# Engineering a minibinder against a Delftia META domain protein

The target is a META domain-containing protein from Delftia, and the sequence used may be just one domain of it. The site comprises a strand with exposed backbone, its flanking loops and a neighbouring helix.

Target: MEHIASQSALPHQNKDAEYLSAYEWNLQQAFDAVGKEKTNWKTPDSPSIKLWFSKDGDFGTRICNFMKWKYEMDADGSLQIKPGIYTMAGCPEPLMELQKWASDLLSRKFHYTLTTAITNVPPHLQLRFADGSRWELKGEPTSKTK

Starting binder, 90 residues: GPSRPYVEIEVEVDDYNEIMNLIQEFARRKGVKDLILEMSEKIVEEGGRKVPVYHLKIYPAKPEGEEEILRELEELLRRFAEEQRRKRRR

Modelled complex:
Amino acid sequence: MEHIASQSALPHQNKDAEYLSAYEWNLQQAFDAVGKEKTNWKTPDSPSIKLWFSKDGDFGTRICNFMKWKYEMDADGSLQIKPGIYTMAGCPEPLMELQKWASDLLSRKFHYTLTTAITNVPPHLQLRFADGSRWELKGEPTSKTK
Amino acid sequence: GPSRPYVEIEVEVDDYNEIMNLIQEFARRKGVKDLILEMSEKIVEEGGRKVPVYHLKIYPAKPEGEEEILRELEELLRRFAEEQRRKRRR
């Protein structure tokens, strides 16, 4: 019987964690648990939703407030999530709603599938959340990886 | 070195949604701009029982920021903690 390595404190040694850390991940599509596309985040005045990951086991985003969680990557393609550091700023109601929507999904265990870049095709990241919804994201190199 | 003012509270994990909603509504109502919330998990012992809690530490991002808002927040959180204690007693 094989044991799955339970040392999820090693995301910086995971090839996927290293790859993820080289890009900003821009949300392109979101779907709810029944497969219906969500467009609540696509208003002209809303900020782009971008995720970042670090090799040190942090990931985060900023919609109105900066939000950073801790993550540990398991061999089965799941991310175990722990709370971390947040800013507390009063936000306009639409941004608060958008931030709550994203935070509710990102703060719980989710699964990922990473498709690495090929010539003229940026990398793609799919996240599958605990409620059955999913996000499709496109990777763009950080400004320091040119 | 110099320290900065901060507010701390521990909440049982079951009170997480209520305390976070309270803090978020406070921040919106008061126009809070420069506060940071750090959250971590720990276990505390109550009457021989181990209780998981979240430890919250809230402080201004800049040394000279938002001290009056912190005092108001501390009072709000203290009242919350007292109310939760009352609800758990018979």

Binder strand 2 pairs with the target backbone at Gly84, Tyr86 and Met88, while binder helix 1 meets target Met88, Glu93 and Met96. All structures and binding effects here are computed predictions, not laboratory measurements. Each mutant is compared with its parent, the best design up to that point.

1. Leu37Ile alters a strand 2 residue that pairs with the backbone of target Tyr86 and rests against Tyr86 and Met88. The mutant scores far below the parent, and leucine stays. No reliable complex emerges, so the cause is uncertain, but isoleucine branches closer to the backbone and may fit poorly between these side chains.

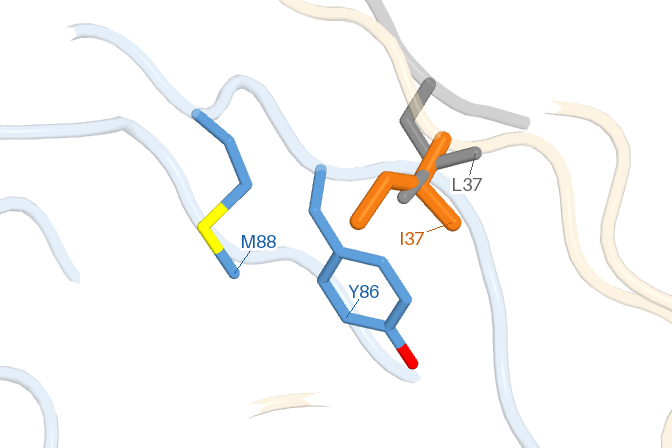
Leu37Ile, with the old side chain gray, the new one orange, and target Tyr86 and Met88 blue. Throughout, dashed lines are the polar contacts of just the one model drawn; the text counts only contacts that most of the models share.

2. In strand 2, Glu41Thr replaces a residue that forms a salt bridge with target Lys82 and contacts Pro83. Computed binding goes down, and the change is dropped. Threonine only grazes Pro83, and although binder Gln24 gains hydrogen bonds, some packing on target Met88 disappears. The missing charge pair is a likely cause.

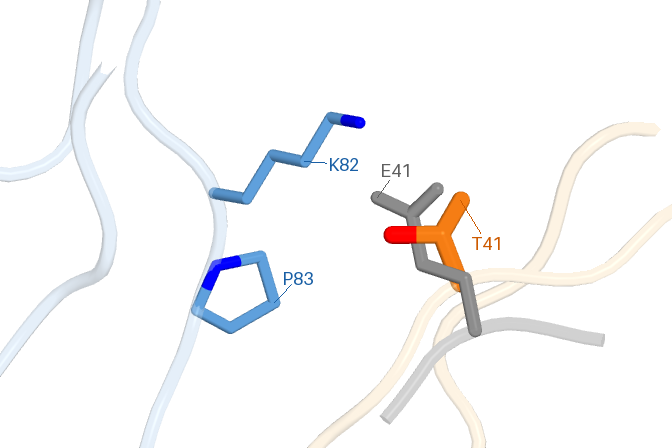
Glu41Thr beside target Lys82 and Pro83.

3. Val32Tyr changes a loop residue that lies against target Met88 and shares a backbone hydrogen bond with Gly90. A large predicted loss leaves the parent in place. Tyrosine loses that bond and scarcely meets Met88, while helix 1 contacts shift, suggesting that the bulky ring unsettles the docking.

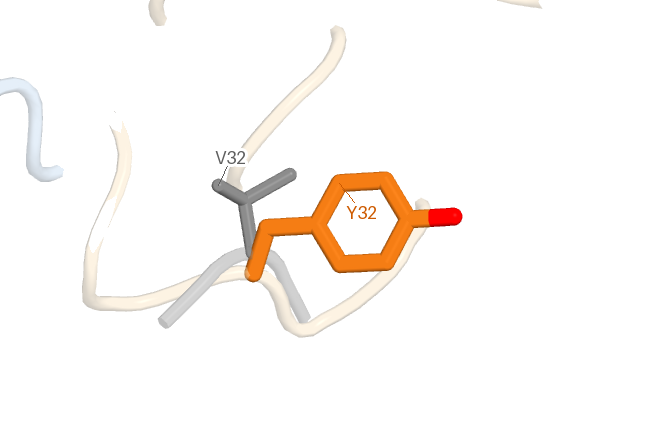
Val32Tyr, with the old binder laid onto the new pose.

4. Glu12Met falls in strand 1, where glutamate has no lasting contact with the target. The mutant scores above the parent and takes its place. Methionine makes no lasting contact either, so the interface does not explain the gain; an effect on the binder's own fold is possible.

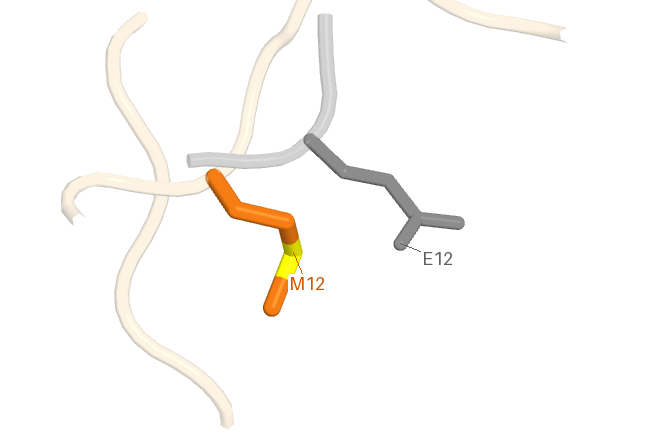
Glu12Met, with no target residue near enough to draw.

5. Asn21Trp replaces a helix 1 residue that just brushes target Lys100. The modelled interface improves, and the change is carried forward. Tryptophan lies against target Met96 and Lys100, and binder Tyr16 and Gln24 gain hydrogen bonds to target Trp69 and Asn65, respectively. The broad ring probably suits the nonpolar surface formed by methionine and the hydrocarbon stem of lysine.

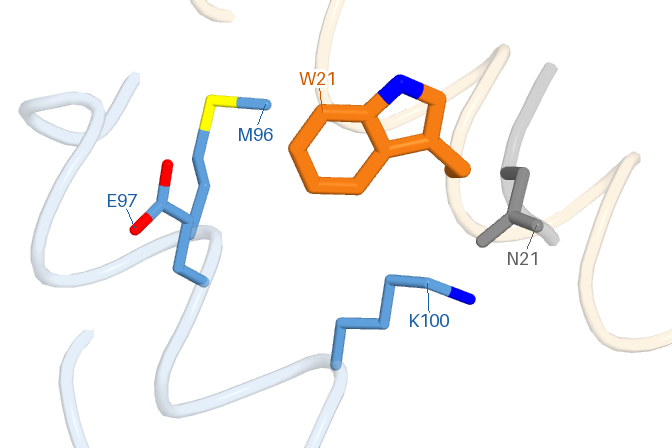
Asn21Trp with target Met96, Glu97 and Lys100.

6. Asp34Tyr alters a loop residue in marginal contact with target Met88. It is predicted to be severely damaging and is discarded. Tyrosine finds no stable partner, while the hydrogen bonds to target Trp69 and Asn65 and the salt bridge to Lys82 vanish. Aspartate may help shape the loop leading into strand 2.

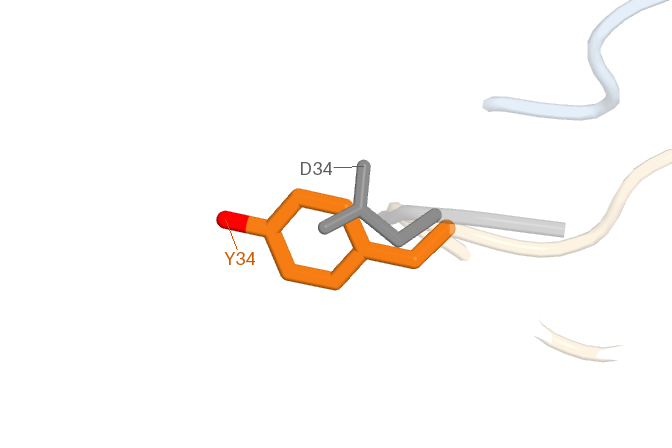
Asp34Tyr, with no target residue close enough to show.

7. Met39Ile changes a strand 2 residue that contacts target Pro83 and Tyr86 and pairs with the backbone of Gly84. This mutant scores below the parent, so methionine remains. Isoleucine preserves those contacts, but binder Met20 loses target Tyr86, and binder Tyr16 loses its bond to target Trp69. The branched side chain may disturb how helix 1 sits.

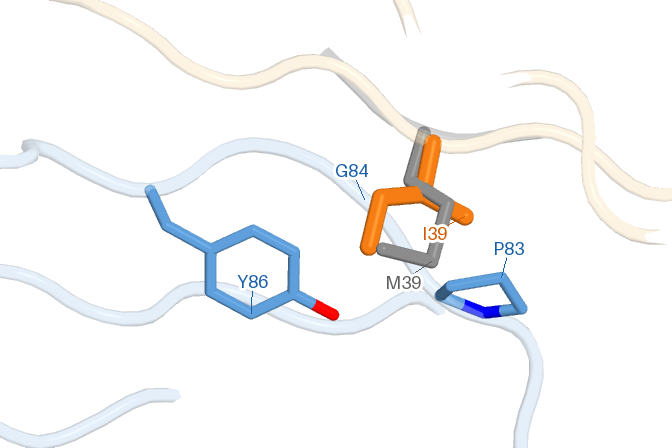
Met39Ile alongside target Pro83, Gly84 and Tyr86.

8. Ile36Lys replaces a strand 2 residue that lightly touches target Ile85, Tyr86 and Thr87. Computed binding goes down sharply, and the parent stands. The mutant cannot be placed on the target with confidence. Isoleucine favors strand geometry, so it may support the pairing despite making little contact itself.

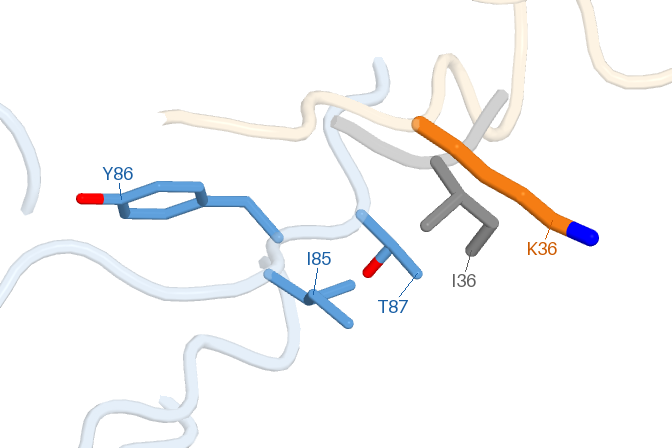
Ile36Lys with target Ile85, Tyr86 and Thr87.

9. Tyr16Phe removes the hydroxyl from a helix 1 residue that hydrogen-bonds to target Trp69, Tyr86 and Ser103 and leans on Ser107. The result is a predicted loss, and tyrosine is retained. Phenylalanine keeps the Ser107 contact but none of those bonds, which probably outweighs a new bond from binder Asn17 to target Asp104.

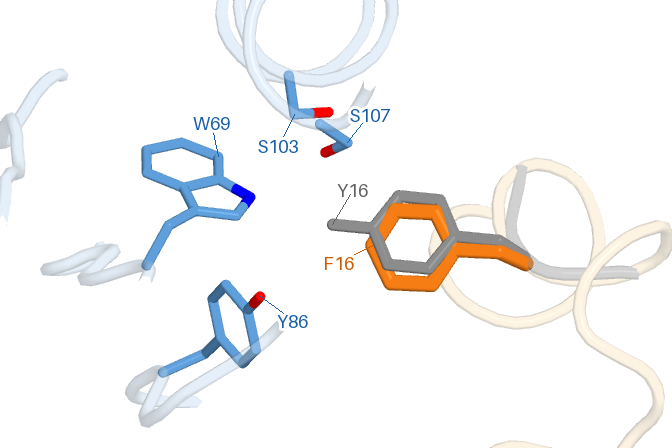
Tyr16Phe among target Trp69, Tyr86, Ser103 and Ser107.

10. Ala27Asp changes a helix 1 residue that skims target Met88, Ala89 and Gly90. The mutant scores far below the parent and is set aside. No dependable binding arrangement is found. Plausibly, a larger, charged group is hard to accommodate so close to the target loop.

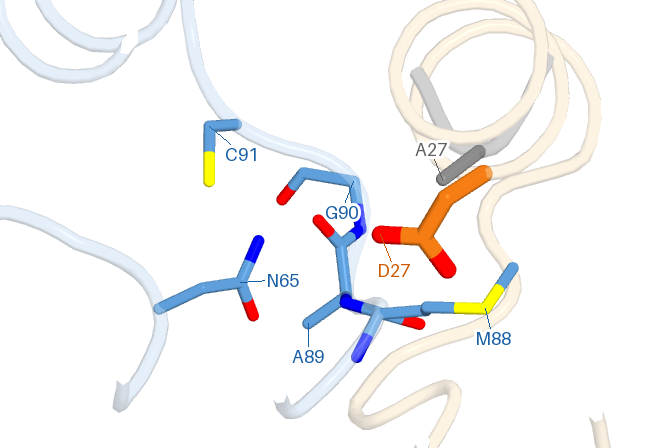
Ala27Asp laid onto the parent's pose, with target Asn65, Met88, Ala89, Gly90 and Cys91.

11. Ala27Gln puts a neutral amide in place of the same alanine, at the edge of target Met88 to Gly90. The modelled interface deteriorates greatly, and alanine stays. Glutamine contacts Met88 and bonds to its backbone, but helix 1 loses interactions with target Tyr86, Met96 and Asn65. Making room for the longer side chain appears to displace the helix.

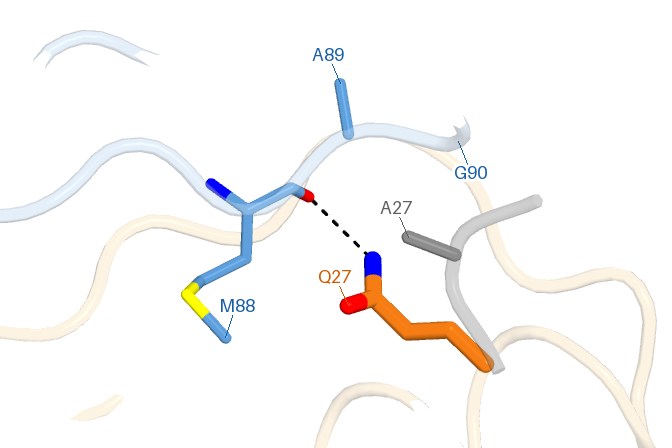
Ala27Gln beside target Met88, Ala89 and Gly90.

12. Ala27Glu introduces a long acidic side chain where alanine grazes that target loop. The change is predicted to be damaging, though less so than the other two, and is not kept. Glutamate meets target Met88 and Ala89 and bonds to the Ala89 backbone, while binder Tyr16 changes partners and binder Trp21 leaves target Met96. Since neutral and acidic replacements all lose, size seems a better explanation than charge alone.

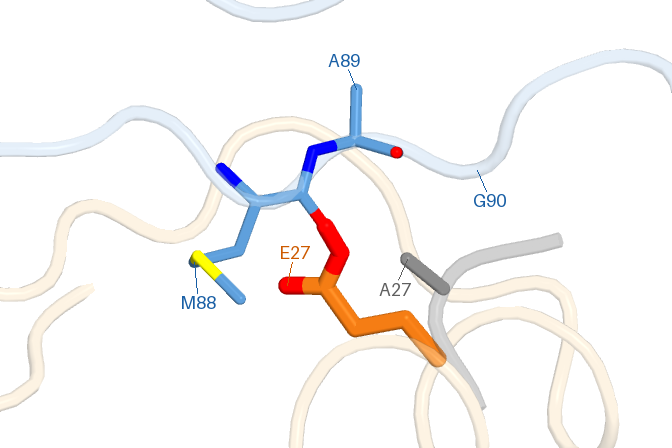
Ala27Glu beside target Met88, Ala89 and Gly90.

13. Arg28Lys exchanges basic residues in helix 1, where arginine rests on target Glu93 and Met96. A large predicted loss follows, and arginine remains. Lysine forms a salt bridge with Glu93 and contacts Gly90 but leaves Met96, and the binder's hydrogen bonds to target Trp69 and Asn65 disappear. Arginine's reach and flat end group probably supply something that positive charge alone cannot.

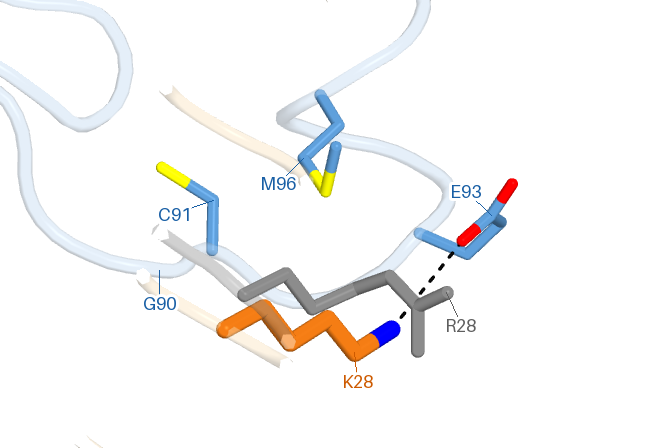
Arg28Lys with target Gly90, Cys91, Glu93 and Met96.

14. Pro60Ser alters a strand 3 residue with no persistent target contact. The change is predicted to be advantageous and joins the parent. Serine also stays clear of the target, while binder Tyr16 trades its hydrogen bonds to target Trp69 and Tyr86 for packing against Trp69 and Pro83 and a bond to the Ser107 backbone. These contacts give no clear explanation, although replacing proline may relax the strand.

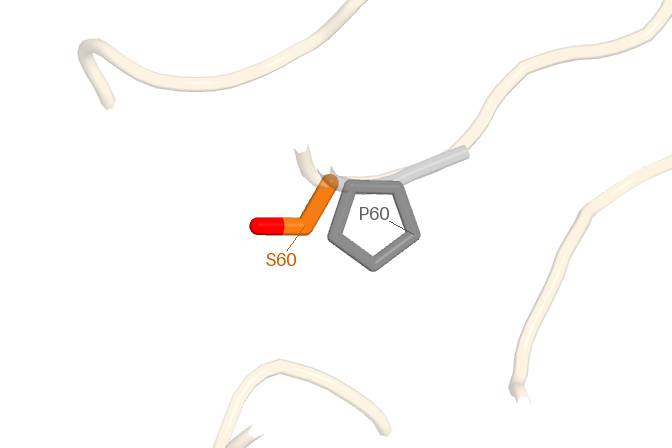
Pro60Ser, with no target residue near enough to draw.

15. Tyr16Pro replaces the helix 1 ring that now contacts target Trp69, Pro83 and Ser107 and bonds to the Ser107 backbone. Computed binding goes down, so tyrosine stays. Proline holds no steady contact, and binder Asn17 loses its bond to target Ser103 while gaining one to Asp104. The short ring presumably cannot span the surface that tyrosine covers.

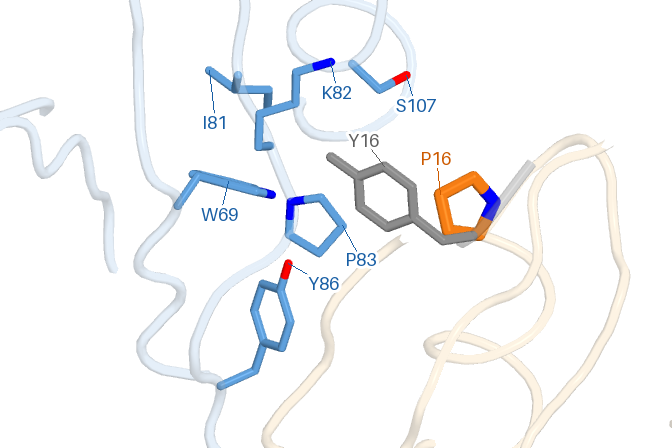
Tyr16Pro with target Trp69, Ile81, Lys82, Pro83, Tyr86 and Ser107.

16. Glu41Asp shortens the strand 2 residue that touches target Lys82 and Pro83 and forms a salt bridge with the lysine. The change is predicted to be tolerated, scoring about level with the parent, which is retained. Aspartate keeps the salt bridge and the Pro83 contact. Set beside Glu41Thr, this suggests that charge matters more here than length.

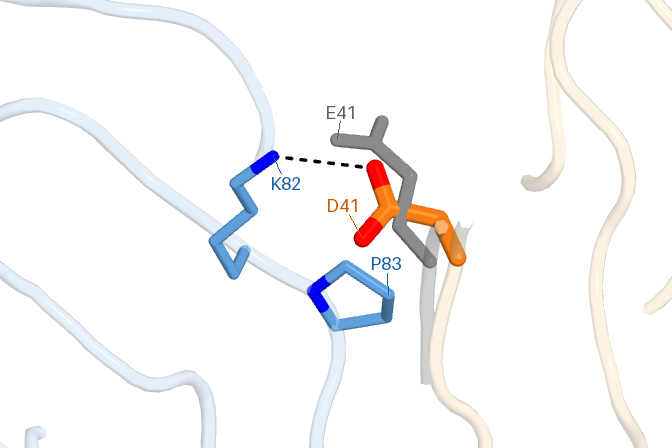
Glu41Asp beside target Lys82 and Pro83.

The best design carries Glu12Met, Asn21Trp and Pro60Ser. It scores far above the starting binder, and its interface is predicted with confidence.

Final binder: GPSRPYVEIEVMVDDYNEIMWLIQEFARRKGVKDLILEMSEKIVEEGGRKVPVYHLKIYSAKPEGEEEILRELEELLRRFAEEQRRKRRR

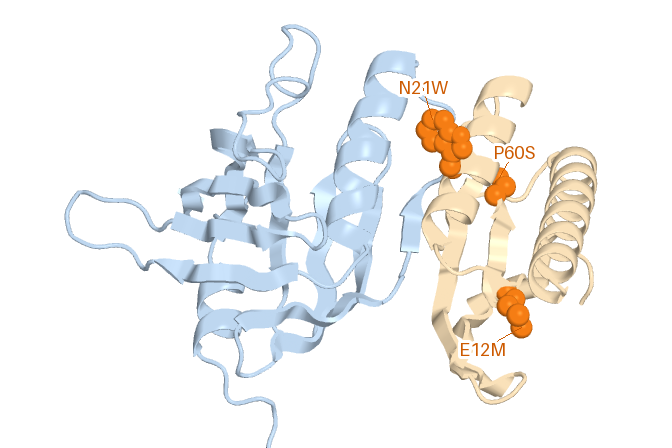
The final complex, with the target pale blue, the binder pale orange and side chains that differ from the start as orange spheres.

The predictions favor a binder that pairs a strand with this target and lays a helix alongside. Binder Val32, Leu35, Leu37 and Met39 make backbone hydrogen bonds to target Gly90, Met88, Tyr86 and Gly84, respectively. Nonpolar binder residues Met20, Ile23, Leu35 and Leu37 gather around target Met88, and either acidic residue at binder position 41 complements target Lys82.

On the binder helix, the preferred residues are tyrosine at 16 for both packing and hydrogen bonding, tryptophan at 21 over target Met96 and Lys100, a small alanine at 27, and arginine at 28. Binder Asn17 and Gln24 add hydrogen bonds, though neither is varied here.

The predictions argue against isoleucine at binder positions 37 and 39, lysine at 28 and 36, tyrosine at loop positions 32 and 34, and larger polar residues at 27, even when these make new contacts. Positions outside the interface also deserve attention, since methionine at 12 and serine at 60 each bring a predicted gain without steadily touching the target.